The target is the toxin HicA from the Patescibacteria group: MAKLPNLKPREIAEILLNAGFVEETTKSAHRTYRHPTKRKYTTVSFHPGTIPQGTFRAIIRQTGMTPEEFLSYKKRKK

The starting antibody Fv, numbered sequentially along each chain, was: VH: QVQLVQSGAEVKKPGASVKVSCKASGYTFDRNIMHWVRQAPGQGLEWMGRILPQYDIIKYAPRLQDRVTMTRDTSTSTVYMELSSLRSEDTAVYYCAREPLPFDPDGDTKGYWGQGTTVTVSS VL: DVVMTQSPLSLPVTLGQPASISCKSSQSLVGFMDNQRLNWFQQRPGQSPRRLIYKGSNRDSGVPDRFSGSGSGTDFTLKISRVEAEDVGVYYCMQTLHDPHTFGQGTRLEIK

In silico complex, binder last:
């Protein structure tokens, strides 16, 4: 199984926002991202450090994207 | 302007390995998927695997996964496919092919194929 | 593996007449953003394959508008409204939703 890059919760949230997900009410470290037209949602836990590989795969699966598709929404730094 | 230029034809004996290169130009190399596809003489197309160079994310076809290795060199915009323990059934033309990803602000969505590399495996 | 079934496998066509190629998938090909993860390729004699259609119905850049793709889910069709001599070759469908990616058997288009 190919290893995914080690990303922090904020980096994953940025990808979700770029892919058209909208952040819903945040009352804790757990933030829900919902795609208004595709009826997909996932929850990202904003704890210190990078997201574990299994959790990251689950987030991607819940979006209905492949890992490559998901990561394509990560903007390239300068 | 996009070009995928592959290495030259190879003749190999059973049990050997072959490494085919595919040099890309004219687009953002690391942000595009590169596929490898082969075609045995007179046969259809077989997908071998893909690589996303930006993150070194690779998926192999299960039938080939113990014999195929895909790598990339971002400094030369080149992907490589190495197939080991060659058999006569591996005789084919090997192609690299670009797949643009959905979020590509550079705008070119066209699929491009290399010219093909003939690999002949004979005793 | 997802099985892609093309019909017909051999398609003789009179020059200037329409042609239609069917591609059926053993599983749904609906991906993220409701796109159909189905591509069509043309391989002219002695040449590398060339992508004609992506995501079910989008023509690739430089592909003549006489080529169109349609269908959804498991059933897809490539149409050529008026066949020209340059259209001779083998046409493949390919699904890109499921791993491994898989091709149809190919349809050989020939001029009668």
């Amino acid at each position: 199984m190919a290893k995914l890059p080690n990303l922090k919760p904020r980096e994953i949230a940025e990808i979700l926002l770029n892919a058209g997900f909208v952040e819903e009410t945040t009352k804790s470290a757990h933030r829900t991202y919902r795609h208004p037209t595709k009826r997909k949602y996932t929850t990202v836990s904003f704890h210190p450090g990078t997201i574990p590989q299994g959790t990251f795969r689950a987030i991607i699966r819940q979006t209905g994207m492949t890992p490559e598709e998901f990561l394509s929404y990560k903007k390239r730094k300068k | 302007q996009v070009q995928l230029v592959q290495s030259g034809a190879e003749v190999k004996k059973p049990g050997a390995s072959v490494k085919v290169s595919c040099k890309a130009s004219g687009y953002t190399f690391d942000r595009n998927i590169m596929h490898w596809v082969r075609q045995a003489p007179g046969q259809g197309l077989e997908w071998m695997g893909r690589i996303l160079p930006q993150y070194d994310i690779i998926k192999y076809a299960p039938r080939l996964q113990d014999r195929v290795t895909m790598t990339r060199d971002t400094s030369t915009s080149t992907v490589y496919m190495e197939l080991s323990s060659l058999r006569s059934e591996d005789t084919a033309v090997y192609y690299c092919a670009r797949e643009p990803l959905p979020f590509d602000p550079d705008g070119d969505t066209k699929g491009y194929w290399g010219q093909g590399t003939t690999v002949t495996v004979s005793s | 593996d997802v099985v892609m079934t093309q019909s017909p496998l051999s398609l003789p066509v009179t020059l200037g007449q329409p042609a239609s190629i069917s591609c059926k998938s053993s599983q749904s090909l609906v991906g993220f953003m409701d796109n159909q993860r189905l591509n069509w390729f043309q391989q002219r004699p002695g040449q590398s394959p060339r992508r004609l259609i992506y995501k079910g119905s989008n023509r690739d850049s430089g592909v003549p508008d006489r080529f169109s793709g349609s269908g959804s889910g498991t059933d897809f069709t490539l149409k050529i409204s008026r066949v020209e001599a340059e259209d001779v070759g083998v046409y493949y469908c390919m699904q890109t939703l499921h791993d491994p990616h898989t091709f149809g058997q190919g349809t050989r288009l020939e001029i009668k």

Every structure and binding effect described here was computed rather than measured.

The first trial changed D to E at position 34 of VL and was predicted to be neutral. The aspartate had formed a salt bridge with target K38, whereas the longer glutamate found no lasting partner. The backbone hydrogen bond and packing that VL M33 had made with K38 passed to VL F32, which also reached target G64. That rearrangement may have offset the lost bridge. The starting design remained the running best.

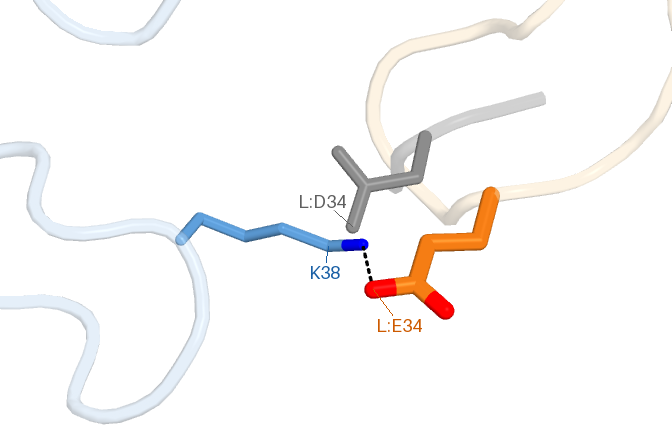
D to E at VL position 34 near target K38, with the old side chain in gray, the new one in orange and the target in blue. Only one of the repeated predictions is pictured each time, with dashes for its possible hydrogen bonds; some don't hold up in repeat predictions, and the text doesn't count them.

Trial 2, Y to F at position 55 of VH, gave a poorer predicted binder. The tyrosine, in CDR-H2, had rested against target P5 and L71. Phenylalanine keeps the ring and lacks only the hydroxyl, which suggests that this polar tip mattered. The variant could not be placed reliably on the target, however, so its contacts were unknown.

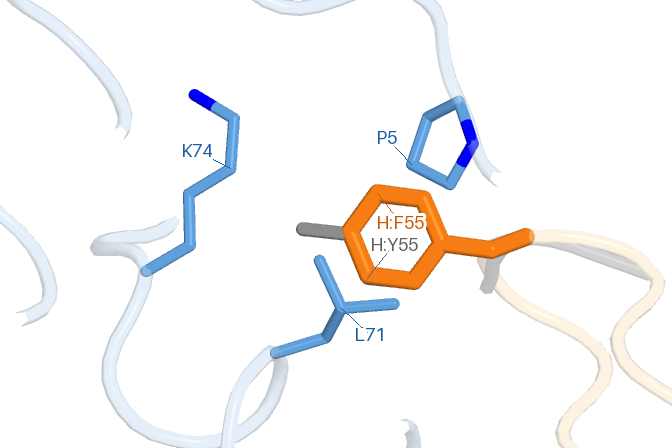
Y to F at VH position 55, with target P5, L71 and K74.

In trial 3, I to R at position 57 of VH sent computed binding sharply down. The isoleucine had lain against E68, on a target helix. Arginine might seem a natural partner for a glutamate, but no dependable model of the complex emerged. A nearby opposite charge was apparently not enough to accommodate this long, flexible side chain.

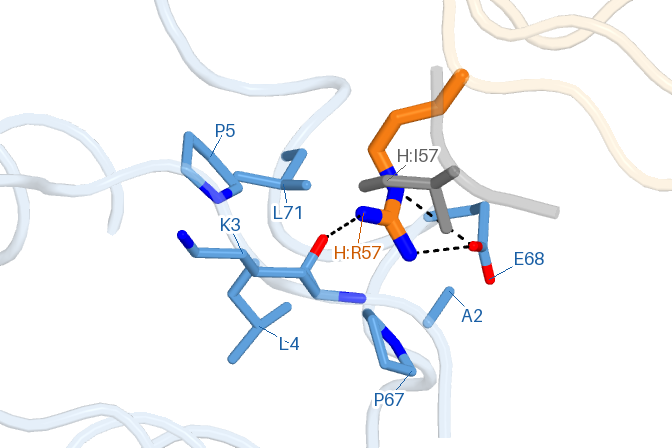
I to R at VH position 57, among target residues including L4, P67 and E68.

Trial 4 combined F to I at position 103 of VH with R to N at position 37 of VL, and the pair was expected to reduce affinity. The phenylalanine had covered target S72, Y73 and K75, while the arginine had made a salt bridge with target E69. The new arrangement was uncertain, and the cost could have come from replacing the ring, removing the charge or both.

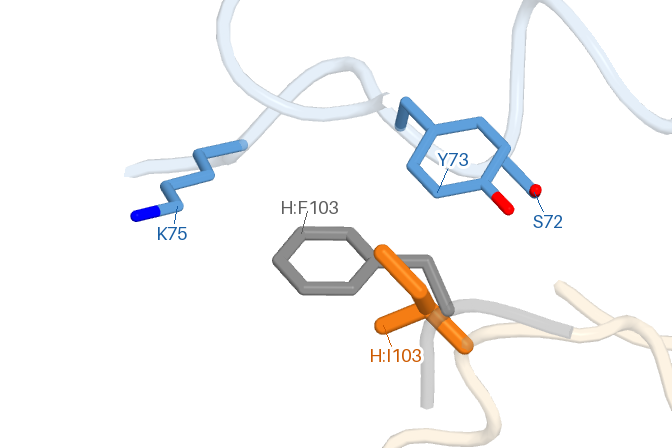
F to I at VH position 103, beside target S72, Y73 and K75.

The substitution in trial 5, L to Q at position 101 of VH, was predicted to destabilize the complex severely. This CDR-H3 leucine had sat against target S72. Glutamine is similar in size, but its amide is costly to bury without hydrogen-bond partners. That is a plausible explanation, though there was no trustworthy structure to check it against.

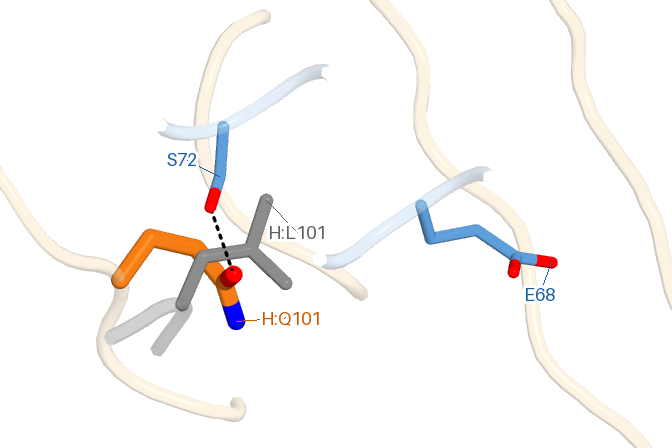
L to Q at VH position 101, with target E68 and S72.

Trial 6 made two VH substitutions, Y to V at position 55 and F to N at position 103, and produced a much poorer predicted binder. It removed one aromatic ring from target P5 and L71 and another from target S72, Y73 and K75. Where the smaller replacements would sit was unresolved. Position 55 had already looked sensitive, but the two effects could not be separated here.

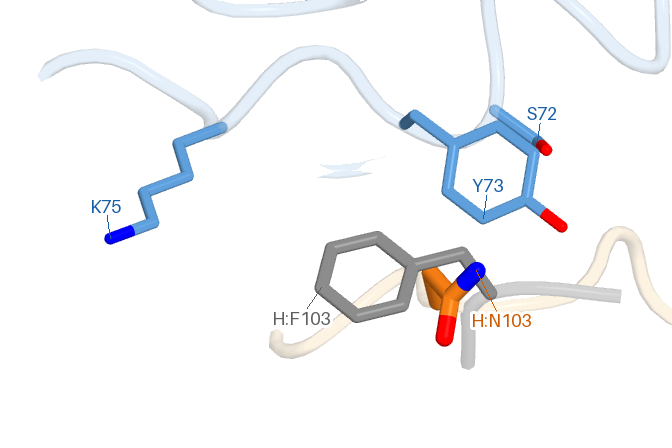
F to N at VH position 103, near target S72, Y73 and K75.

With F to S at position 103 of VH, trial 7 left computed binding essentially unchanged. Serine gave up the contacts with target Y73 and K75, but stayed against S72 and hydrogen-bonded to its backbone. Elsewhere, VH R31 came close to the similarly charged target R76. The new hydrogen bond may have compensated for the lost packing. Since the ring was dispensable here, the accompanying substitutions became stronger suspects in trials 4 and 6, although isoleucine and asparagine need not behave like serine. The starting design was still the running best.

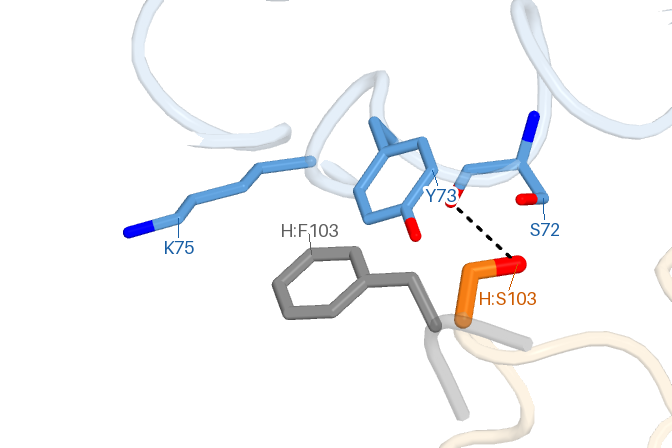
F to S at VH position 103, alongside target S72, Y73 and K75.

Trial 8 paired D to Y at position 30 with Y to F at position 55, both in VH, and was predicted to be strongly deleterious. The aspartate had formed a salt bridge with target R76, which an uncharged tyrosine cannot reproduce, and the ring over target P5 and L71 again lost its hydroxyl. No clear binding mode was found. The drop exceeded that in trial 2, suggesting an added cost from the change at position 30.

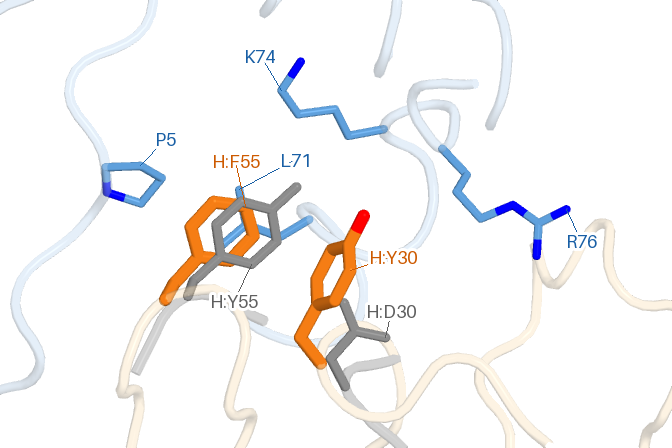
D to Y at VH position 30 and Y to F at VH position 55, with target P5, L71, K74 and R76.

Trial 9 tested Y to L at position 55 of VH, and computed binding went down steeply. Leucine could in principle offer target P5 and L71 a hydrophobic surface, but the variant had no well-defined placement. It fared worse than phenylalanine, which suggests that both the flat ring and the hydroxyl of tyrosine contributed.

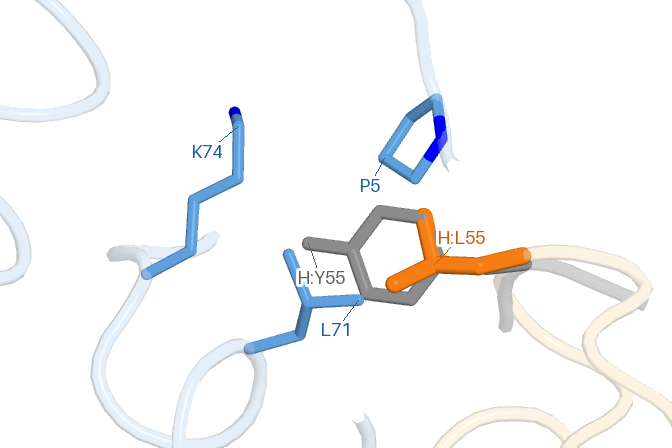
Y to L at VH position 55, beside target P5, L71 and K74.

In trial 10, R to I at position 31 of VH was expected to reduce affinity greatly. The arginine had only grazed target S72 and R76, and the isoleucine variant yielded no reliable complex. Such slight contacts do not explain so large an effect.

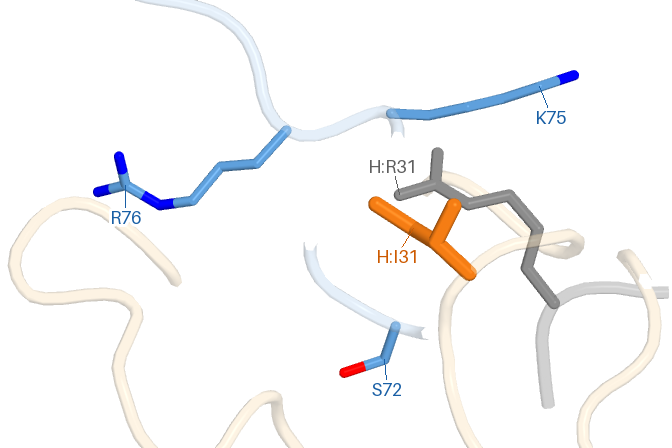
R to I at VH position 31, near target S72, K75 and R76.

Trial 11, I to Y at position 57 of VH, gave a better predicted binder. Where isoleucine had met only target E68, tyrosine also reached A2, K3, L4 and P67, spanning the target's N-terminal loop and the start of the helix. VH R31 again approached target R76. Given the result with arginine at position 57, the benefit probably came from a broad, uncharged ring more than from length alone. This variant became the running best.

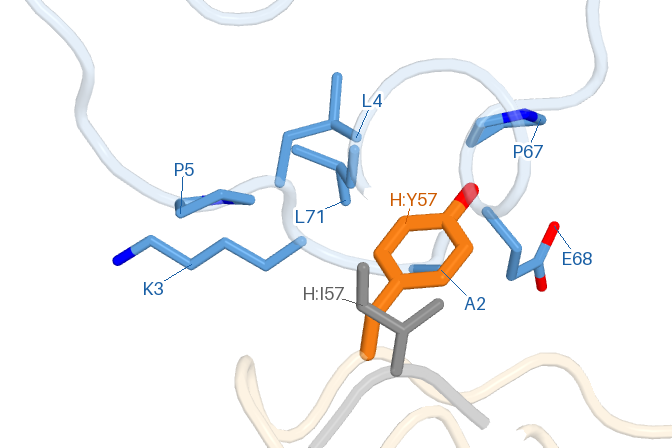
I to Y at VH position 57, among target residues including A2, K3, L4, P67 and E68.

Trial 12 added Y to R at position 55 of VH and F to N at position 32 of VL, a combination predicted to destabilize the complex greatly. In the running best, the tyrosine lay against target P5 and L71, and the phenylalanine nestled among target F21, H35 and M65. Strongly polar replacements probably suited these largely nonpolar patches poorly. Their contacts could not be established, and neither could be blamed individually.

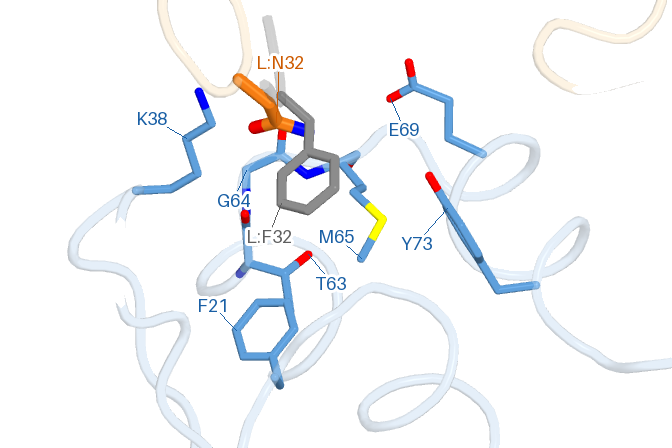
F to N at VL position 32, overlaid on the earlier design's pose, with target residues including F21, K38 and M65.

In trial 13, I to M at position 58 of VH sent computed binding sharply up. Both residues merely brushed target A2, so direct contact does not account for the result. Elsewhere, VH Y55 gained a hydrogen bond to the backbone of target L71, VH F103 gained a backbone hydrogen bond with target S72, and VH P102 settled against target E68. Meanwhile, VH R50 and Y57 lost their packing against E68, as did VL M33 against target K38. The flexible, unbranched methionine may have let the loops seat differently. It joined VH Y57 in the running best.

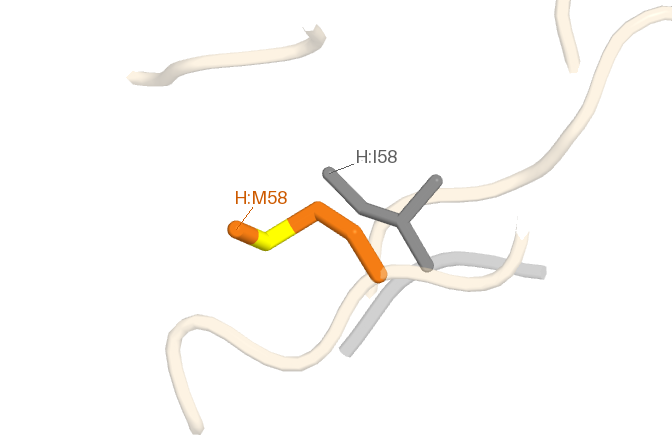
I to M at VH position 58, with no target residue near enough to be drawn.

Trial 14 changed Q to E at position 54 and F to P at position 103, both in VH, and was predicted to be highly deleterious. The glutamine had made no consistent contact, and the glutamate only skimmed target R76. Proline barely reached target S72, losing the backbone hydrogen bond there and the packing against Y73. VH Y55 also lost its bond to target L71, and VH P102 left target E68 and E69, although VH R50, Y57 and L101 closed in on E68. Proline restricts the backbone and has no amide hydrogen, which could explain the contrast with serine, but this substitution was not tested alone. Neither change was kept.

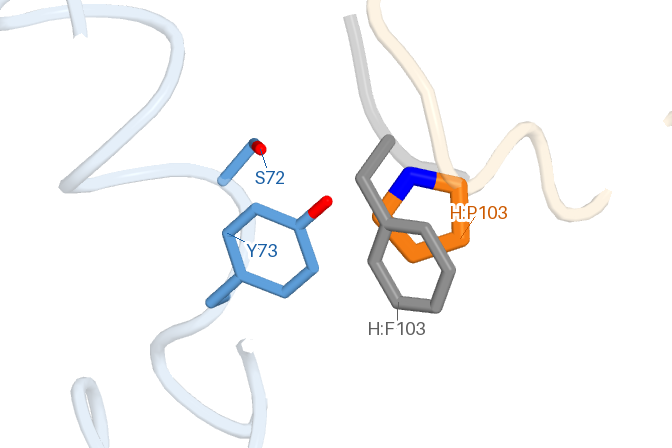
F to P at VH position 103, with target S72 and Y73.

Trial 15 combined R to Y at position 50 with D to G at position 106, both in VH, and was expected to enhance affinity. The arginine's salt bridge with target E68 gave way to a hydrogen bond and packing from tyrosine, while position 106 had no stable target contact before or after. The ring may have fitted E68 more snugly, or glycine may have helped by relaxing CDR-H3 or removing a negative charge. Both substitutions were carried forward.

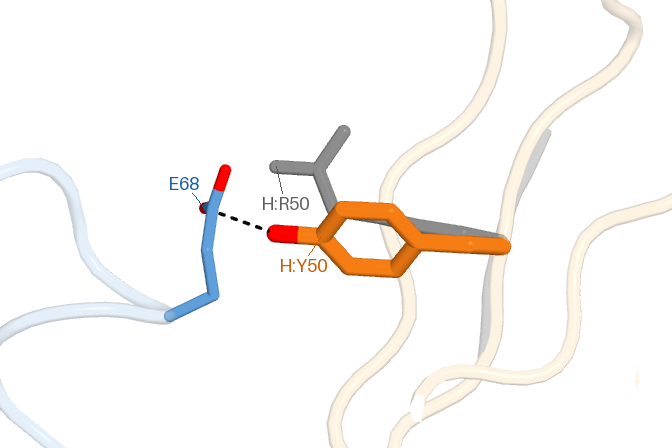
R to Y at VH position 50, beside target E68.

That variant was the best overall and a far better predicted binder than the start. It carried four VH substitutions: R to Y at position 50, I to Y at position 57, I to M at position 58 and D to G at position 106.

Its sequence was: VH: QVQLVQSGAEVKKPGASVKVSCKASGYTFDRNIMHWVRQAPGQGLEWMGYILPQYDYMKYAPRLQDRVTMTRDTSTSTVYMELSSLRSEDTAVYYCAREPLPFDPGGDTKGYWGQGTTVTVSS VL: DVVMTQSPLSLPVTLGQPASISCKSSQSLVGFMDNQRLNWFQQRPGQSPRRLIYKGSNRDSGVPDRFSGSGSGTDFTLKISRVEAEDVGVYYCMQTLHDPHTFGQGTRLEIK

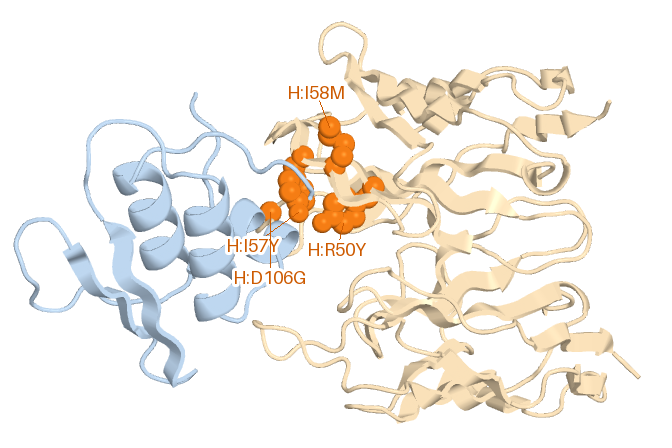
The final complex, with the target in pale blue, the binder in pale orange and the side chains that differ from the start as orange spheres.

Taken together, the predictions favored a binder that surrounded the HicA helix from P67 to Y73 and matched its charges. In the final model, target E68 formed salt bridges with VH K59 and VL R37, took a hydrogen bond from VH Y50, and was flanked by the nonpolar VH I33, L52 and P102. VL R37 also paired with target E69, while the acidic VH D30 and VL D34 met target R76 and K38. Aromatic side chains suited the neighboring surfaces: tyrosine at VH 55 for target P5 and L71, tyrosine at VH 57 for the target's N-terminal loop, and phenylalanine at VL 32 for target F21 and M65.

The predictions also favored leucine at VH 101, methionine at VH 58, the pairing of VH Y50 with G106, and arginine at VH 31, which ended up hydrogen-bonded to the backbone of target S72 and K74. VH 103 accepted either phenylalanine or serine in the starting design. The changes to avoid were replacing VH Y55 and putting arginine at VH 57, glutamine at VH 101 or isoleucine at VH 31. On the weaker evidence of paired substitutions, the predictions also argued against proline at VH 103 and against giving up VH D30, VL F32 or VL R37.